# Designing a minibinder against a bacterial CIA30 family protein

Target, a bacterial CIA30 family protein: MPLLLLSVFSFGVLEGQTEQRTILSFEPDAVSDWFVVNDGVMGGVSSSRIRPASDDAAIFEGHLSLENNGGFASVRARINEGALSKASAVVLRVRGDGKRYQLRLRMGRNWDGVAYAVSFETTADTWTTIEIPLEQFQPIFRGFVPRNARALNPSRVQQIGLMVTDKQEGPFRLEISRLEATIGL

Starting minibinder: MTEEEEAADRRAFMEVVADVLGVSEEKRPALLAELEQHLTSDNFERAQRNFGAFLKLVEQGPDALKNFQ

This is the structural model for those sequences.
């Protein structure tokens, strides 16, 4: 076994003095706390749901329609205050359909305010683990980038969401089994 | 949320209103001043929730905006 493989393994365990902290679990009771927000609020007709797939995985699925100036489907959950405190990144374990999805964060309890969004790609029918640095999240409100939006403060995040958009019309399906924060020790 | 954090969020929201309405940089300060006069901690969440209706009131002018609750 090459010495390089052992070095990589050692680096992965000890590098950076980081740990992973669960933001949300995907057992059925936790999955039932998610709720749907689709483009019906703007007259659109997209549909979606999130449901248990197993004891530790969920499926976000539905149909994206561009009709009536629509074009998004999403699901949201509340998270415990402090779940992202001192986080540098969010880690997702997902199996998608090859479409692009967004992860969205909101500070505070207000569902109607600015979101901080990042897109991620999926590989069809393949579980992948994706780590997204917090600095890649960008503020967005109703499709606009607000001037002078506050910086994302991880300790204030109390909402998380999954969204499909970008004119990706048609059926969509995203499985998720892990949602974690990378914490610096 | 602190009062300072909320005020910053209100300011950022007012900037989006100006951007959406396409207000010139010359007229932007007057619009922002008027929005600041009418958007308060008591009605800010409603303005965000009812964004389209709020924009319509802003376009109609100060008299219409006074009625936003």
């Amino acid at each position: 076994m090459p010495l390089l493989l052992l070095s990589v393994f050692s680096f992965g365990v000890l590098e950076g003095q980081t740990e992973q902290r669960t933001i949300l679990s995907f057992e059925p009771d936790a999955v039932s706390d998610w709720f749907v927000v689709n483009d019906g609020v703007m007259g659109g007709v997209s549909s979606s749901r999130i449901r248990p797939a197993s004891d530790d995985a969920a499926i976000f699925e539905g149909h994206l329609s561009l009709e009536n100036n629509g074009g998004f489907a999403s699901v949201r959950a509340r998270i415990n205050e402090g779940a992202l405190s001192k986080a540098s990144a969010v880690v997702l374990r997902v199996r998608g359909d090859g479409k692009r999805y967004q992860l969205r964060l909101r500070m505070g309890r207000n569902w109607d305010g600015v979101a901080y969004a990042v897109s991620f790609e999926t590989t069809a029918d393949t579980w992948t683990t994706i780590e997204i640095p917090l600095e890649q999240f960008q503020p967005i409100f109703r499709g606009f980038v607000p001037r002078n939006a506050r910086a994302l403060n991880p300790s204030r995040v109390q909402q998380i969401g999954l969204m499909v958009t970008d004119k990706q019309e048609g059926p969509f399906r995203l499985e998720i089994s892990r949602l974690e924060a990378t914490i610096g020790l | 949320m602190t009062e300072e954090e909320e005020a910053a969020d209100r300011r950022a929201f007012m900037e989006v209103v100006a951007d959406v309405l396409g207000v010139s940089e010359e007229k932007r300060p007057a619009l922002l001043a008027e929005l600041e006069q009418h958007l308060t901690s008591d009605n800010f969440e409603r303005a965000q929730r009812n964004f389209g209706a709020f924009l319509k009131l802003v376009e109609q002018g100060p008299d219409a905006l006074k009625n936003f609750q």

All structures and outcomes reported here were computed rather than measured.

## Round 1: M1D, E15W, R49Y, F51D

Under M1D, E15W, R49Y and F51D, predicted affinity fell sharply, so the starting design remained the parent sequence. Binder Arg49 had formed a salt bridge with target Asp112, and binder Phe51 had rested against target Phe141 and Arg142. Tyrosine lacks the charge for the first role and aspartate the nonpolar surface for the second, but no reliable complex emerged to show which swap mattered.

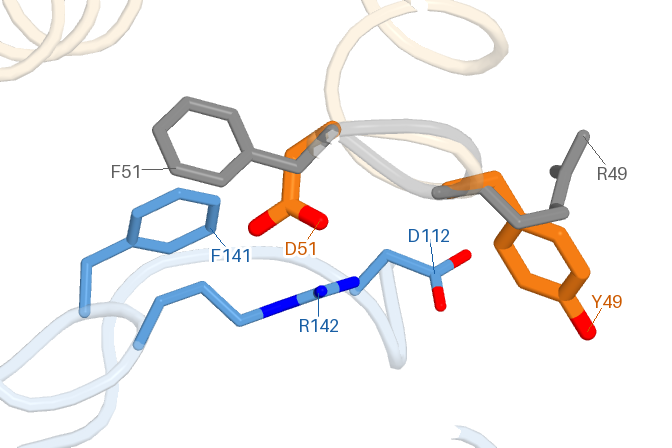
F51D and R49Y overlaid on the earlier pose near target Asp112, Phe141 and Arg142, with old side chains gray, new ones orange and target residues blue. In every panel, a dashed line is a polar contact in that particular model; only those that persist from model to model count as bonds in the text.

## Round 2: E5D, F51Y

When E5D and F51Y were introduced, the predicted verdict was severe impairment. Glu5, in the binder's first helix, had paired with target Arg150 and Arg156. Aspartate shortened its reach, while tyrosine added a hydroxyl to the ring beside target Phe141. The variant could not be placed confidently and was dropped.

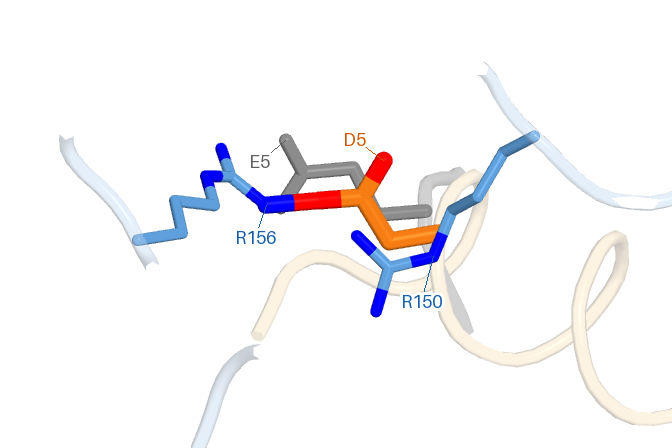
E5D beside target Arg150 and Arg156.

## Round 3: Q48Y, F51Q

Here Q48Y and F51Q greatly lowered predicted binding, leaving no dependable pose. Gln48, in the binder's third helix, had hydrogen-bonded to target Asn110 and the Arg142 backbone. Losing that amide, the aromatic ring at binder position 51, or both could explain the drop.

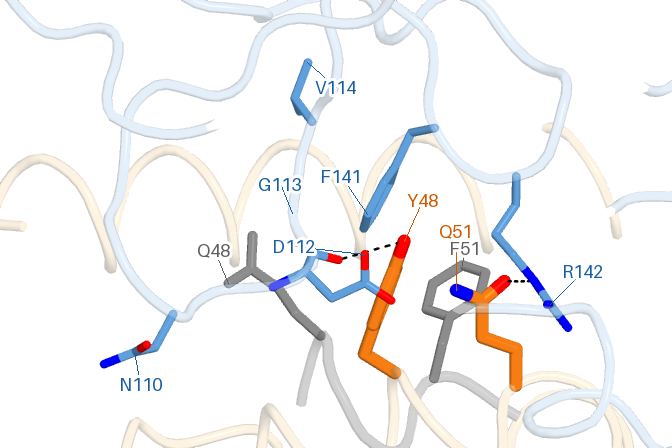
Q48Y and F51Q near target Asn110, Asp112, Phe141 and Arg142.

## Round 4: A12E

Modelling A12E suggested poorer binding. Binder Ala12 had only grazed the target loop from Pro146 to Ala149. Glutamate gained a hydrogen bond to target Trp111 and a salt bridge to Arg150, but the binder shifted and its Glu5 left Arg150, ending up near the target's like-charged Glu81. The new contacts apparently cost more than they supplied, and the swap was discarded.

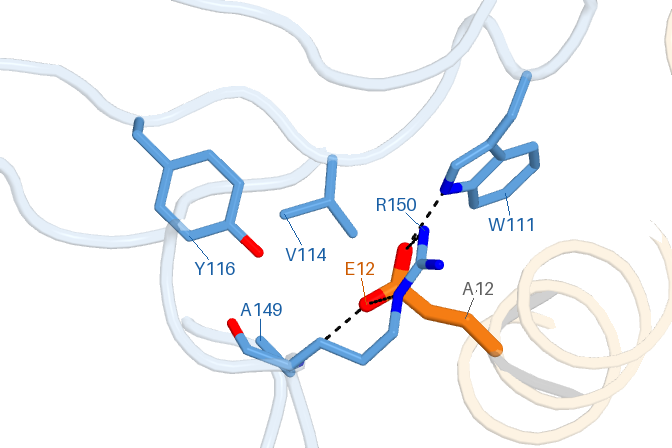
A12E near target Trp111, Val114 and Arg150, with the old binder overlaid on the new pose.

## Round 5: E5Y, D9L, D19R, Q48S

The E5Y, D9L, D19R and Q48S variant was predicted to be far less able to bind. Binder Glu5 and Asp9 had paired with target Arg150, and binder Asp19 with target Arg147. Removing these acids and shortening binder Gln48 plausibly stripped away several anchors, though no trustworthy structure was available to check.

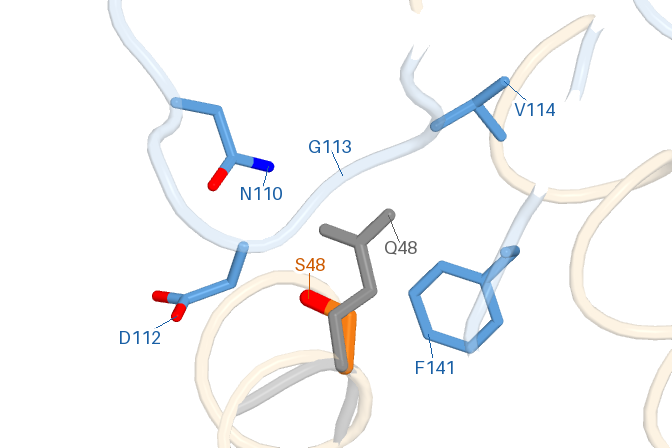
Q48S overlaid on the earlier pose near target Asn110, Asp112 and Phe141.

## Round 6: E5Q, R28H

Together, E5Q and R28H were a strongly affinity-reducing change in the prediction, with no credible pose. Glutamine could not keep binder Glu5's salt bridges. Binder Arg28 had lain against target Arg147 despite their like charges, and any repulsion that histidine relieved was evidently not enough.

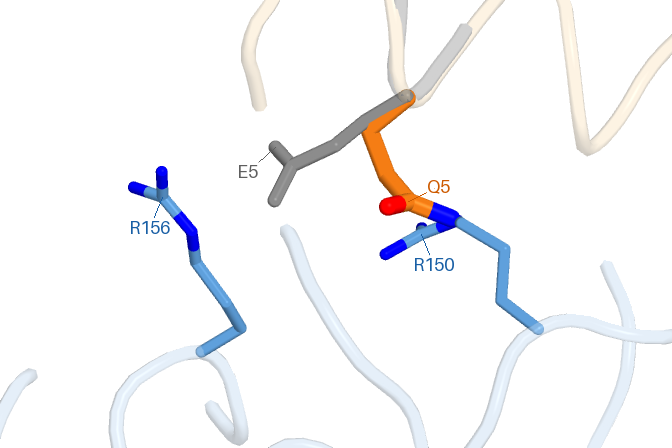
E5Q overlaid on the earlier pose beside target Arg150 and Arg156.

## Round 7: V16L, E25K, Q48L, F51Y

Under V16L, E25K, Q48L and F51Y, computed affinity dropped steeply and the pose became uncertain. Lysine reversed the charge of binder Glu25, a partner of target Arg147, and leucine removed binder Gln48's hydrogen-bonding group. The other swaps enlarged side chains resting on target Phe144 and Phe141. Any could have contributed.

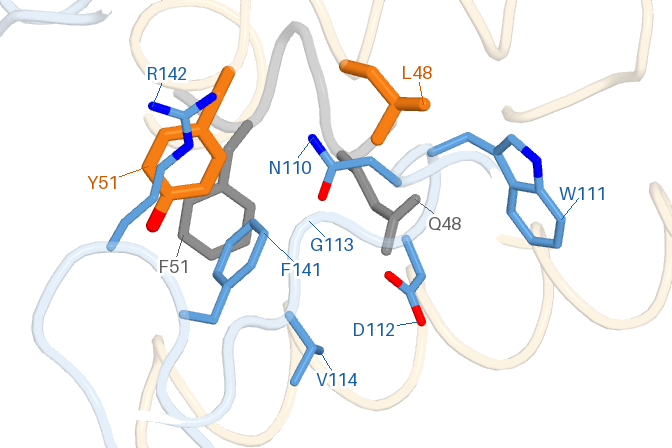
Q48L and F51Y near target Asn110, Asp112, Phe141 and Arg142.

## Round 8: A12W

With A12W introduced, the predicted verdict was essentially no change. Tryptophan reached much further than alanine, covering target Val114, Phe141, Pro146, Asn148 and Ala149. Meanwhile binder Glu15, Asp19 and Glu25 lost hold of target Arg147. The added packing seemed to offset the lost charge pairing, and the parent sequence stayed.

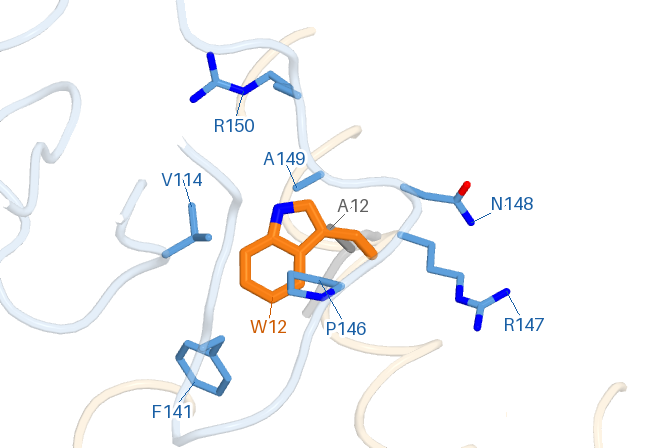
A12W among target Val114, Phe141, Pro146, Arg147 and Asn148.

## Round 9: F13W, E15K, V20I, E25G

Here F13W, E15K, V20I and E25G lowered predicted binding drastically. Binder Phe13 and Val20 had touched target Phe141 and Phe144, respectively, and both grew larger. Two binder acids beside target Arg147 also disappeared, one becoming positive. Without a convincing pose, crowding and charge effects could not be separated.

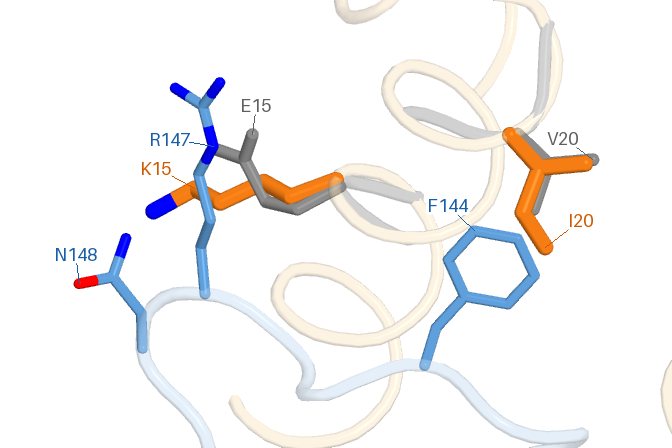
V20I and E15K overlaid on the earlier pose near target Phe144, Arg147 and Asn148.

## Round 10: E5D

Modelling E5D alone suggested roughly unchanged binding, and it was not adopted. Aspartate kept the salt bridge and backbone hydrogen bond to target Arg150 but lost Arg156, which therefore looked dispensable. This pointed to F51Y, alone or combined with E5D, as the problem in round 2.

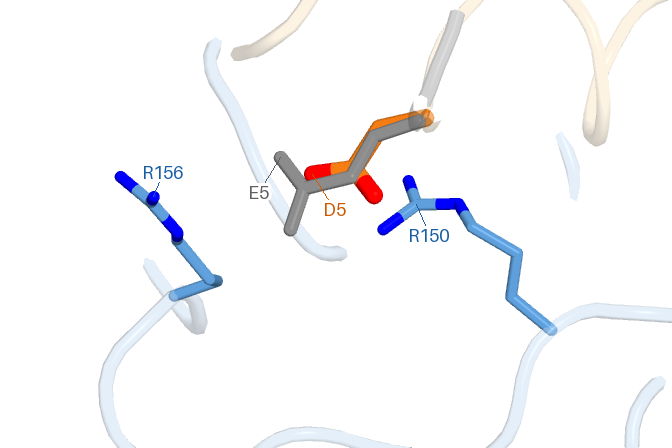
E5D beside target Arg150 and Arg156.

## Round 11: E15D, V58A

The E15D and V58A variant was predicted to be better able to bind, and it became the parent sequence. Binder Glu15 had leaned on target Arg147, whereas the shorter aspartate hydrogen-bonded to Asn148. Binder Asp9 lost some packing on target Arg150, and binder position 58 had no lasting target contact before or after. The new hydrogen bond was a plausible cause, but neither swap was tested alone.

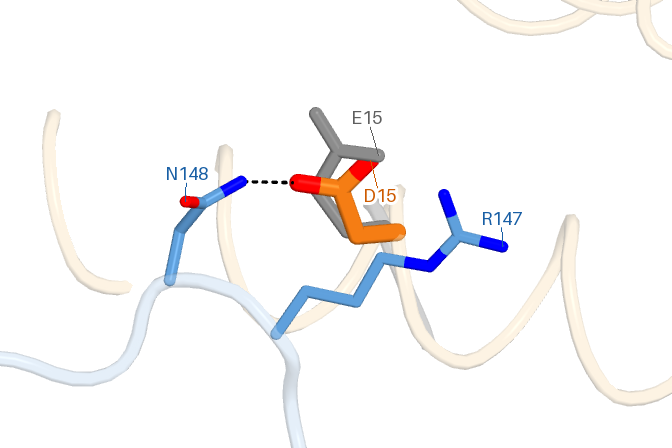
E15D beside target Arg147 and Asn148.

## Round 12: A8S, A12P, R28N, Q48E

In combination, A8S, A12P, R28N and Q48E were predicted to reduce affinity heavily, and no reliable complex formed. Proline may have distorted the binder's first helix, where Ala8 had touched target Arg150. Glutamate at binder position 48 also put a negative charge near target Asp112 and removed a hydrogen-bond donor.

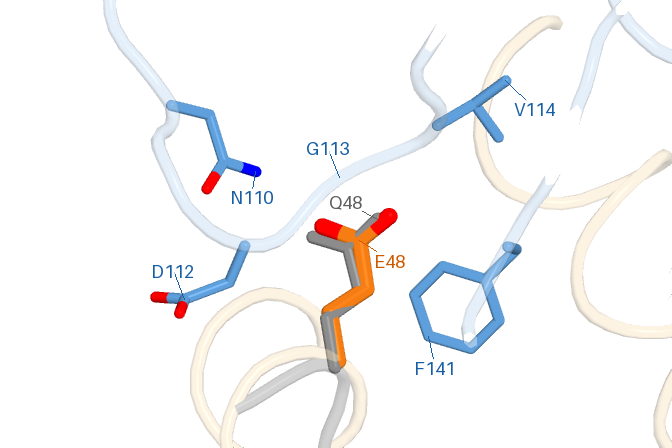
Q48E overlaid on the earlier pose near target Asn110, Asp112 and Phe141.

## Round 13: E25Y

Under E25Y, predicted affinity fell a long way. Glu25, in the binder's second helix, only brushed target Arg147 in this parent sequence, so the contacts did not explain the loss of a dependable pose. Its charge may have mattered even at a distance.

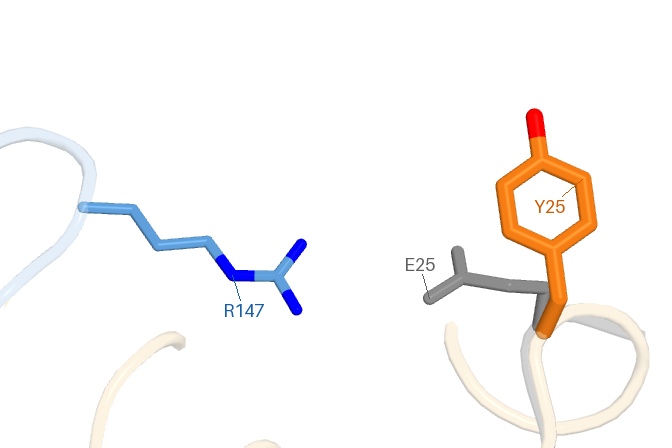
E25Y overlaid on the earlier pose beside target Arg147.

## Round 14: V16E, R28K

When V16E and R28K were introduced, the computed verdict was major impairment. Binder Val16 had nestled against target Phe144 and Pro146, a nonpolar patch poorly suited to a carboxylate. That seemed a likelier cause than the charge-preserving lysine near target Arg147, although the pose was too uncertain to tell.

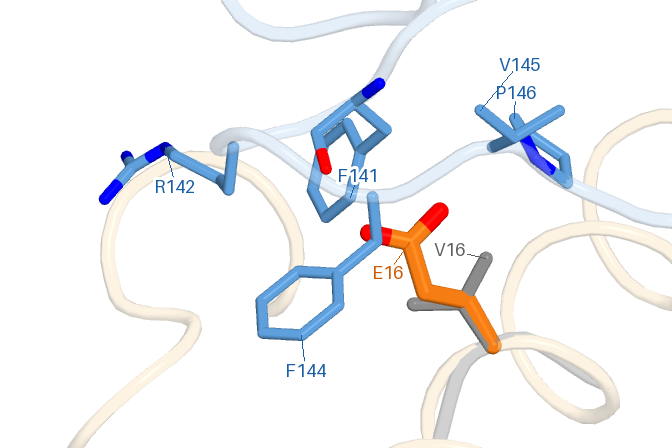
V16E overlaid on the earlier pose near target Phe141, Phe144 and Pro146.

## Round 15: V20A

Here V20A raised predicted binding and was carried forward. Alanine still touched target Phe144, as valine had, and neighbouring binder Asp19 now reached that ring too. The smaller side chain probably let the end of the first helix settle closer.

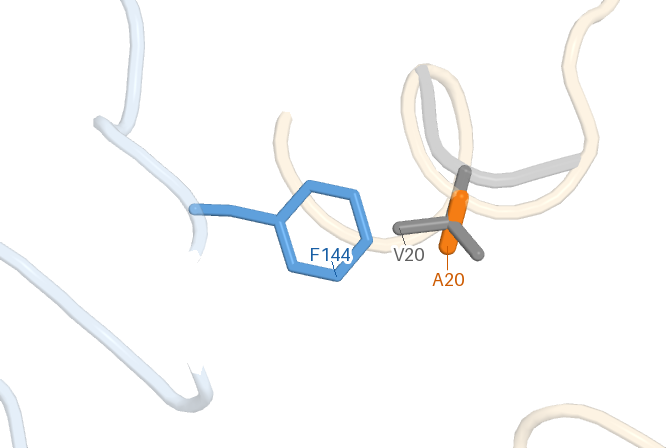
V20A beside target Phe144.

## Round 16: E25W

Modelling E25W suggested much poorer binding, so it was discarded. In this parent sequence, binder Glu25 had a salt bridge to target Arg147. Tryptophan found no stable partner, the binder shifted, and its Asp19 left target Phe144. As with tyrosine, an aromatic ring seemed unable to stand in for the acid.

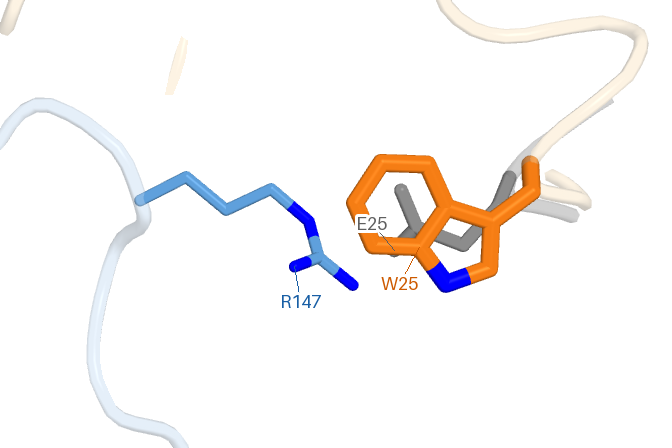
E25W near target Arg147, with the old binder overlaid on the new pose.

## Round 17: M1E, L31F, F44L, K66A

The M1E, L31F, F44L and K66A variant was predicted to be better able to bind and became the parent sequence. Binder Met1 had skimmed target Arg150 and Arg156, and glutamate formed a salt bridge to Arg150. The other swapped positions made no consistent target contact. Binder Phe51 gained target Phe144, while binder Asp19 lost it and Glu5 lost its hydrogen bond to the target Arg150 backbone. The new salt bridge or indirect repacking could account for the gain.

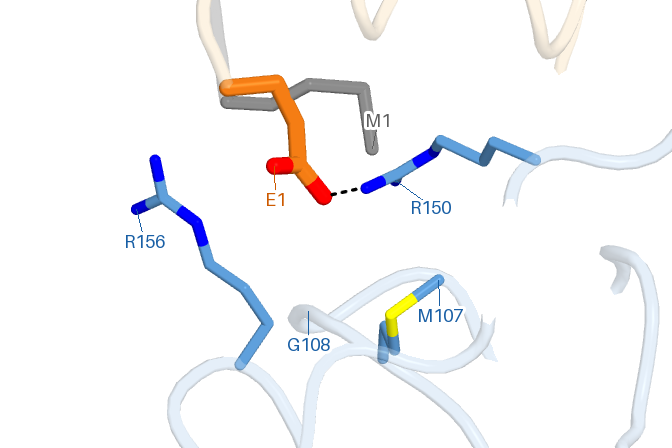
M1E near target Met107, Gly108, Arg150 and Arg156.

## The final design

The best design overall carried M1E, E15D, V20A, L31F, F44L, V58A and K66A. It had a confidently modelled interface and was predicted to bind far better than the start.

Final sequence: ETEEEEAADRRAFMDVVADALGVSEEKRPAFLAELEQHLTSDNLERAQRNFGAFLKLAEQGPDALANFQ

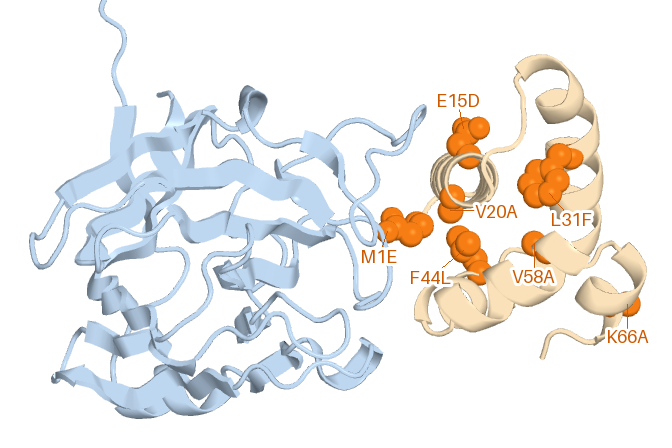
The final complex, with the target pale blue, the binder pale orange and side chains that differ from the start as orange spheres.

## What this target wants from a binder

The predictions favored acids facing the target's arginine-rich loop: binder Glu1, Glu5 and Asp9 toward Arg150, and Asp19 and Glu25 toward Arg147, with Asp15 hydrogen-bonding to Asn148. Aspartate was tolerated at binder position 5, but aromatic replacements at 25 were strongly disfavored.

Against target Phe141, Phe144 and Pro146, they favored nonpolar side chains: binder Phe13, Val16 and Phe51, with a small alanine at 20. Binder Gln48 supplied hydrogen bonds to target Asn110 and the Arg142 backbone, and binder Arg49 paired with target Asp112. Every variant altering binder position 16, 48, 49 or 51 fared much worse, though always alongside other swaps.

The predictions also argued against gaining contacts at the expense of existing salt bridges. At binder position 12, glutamate lowered predicted binding and tryptophan brought no benefit, each while disrupting charge pairs elsewhere.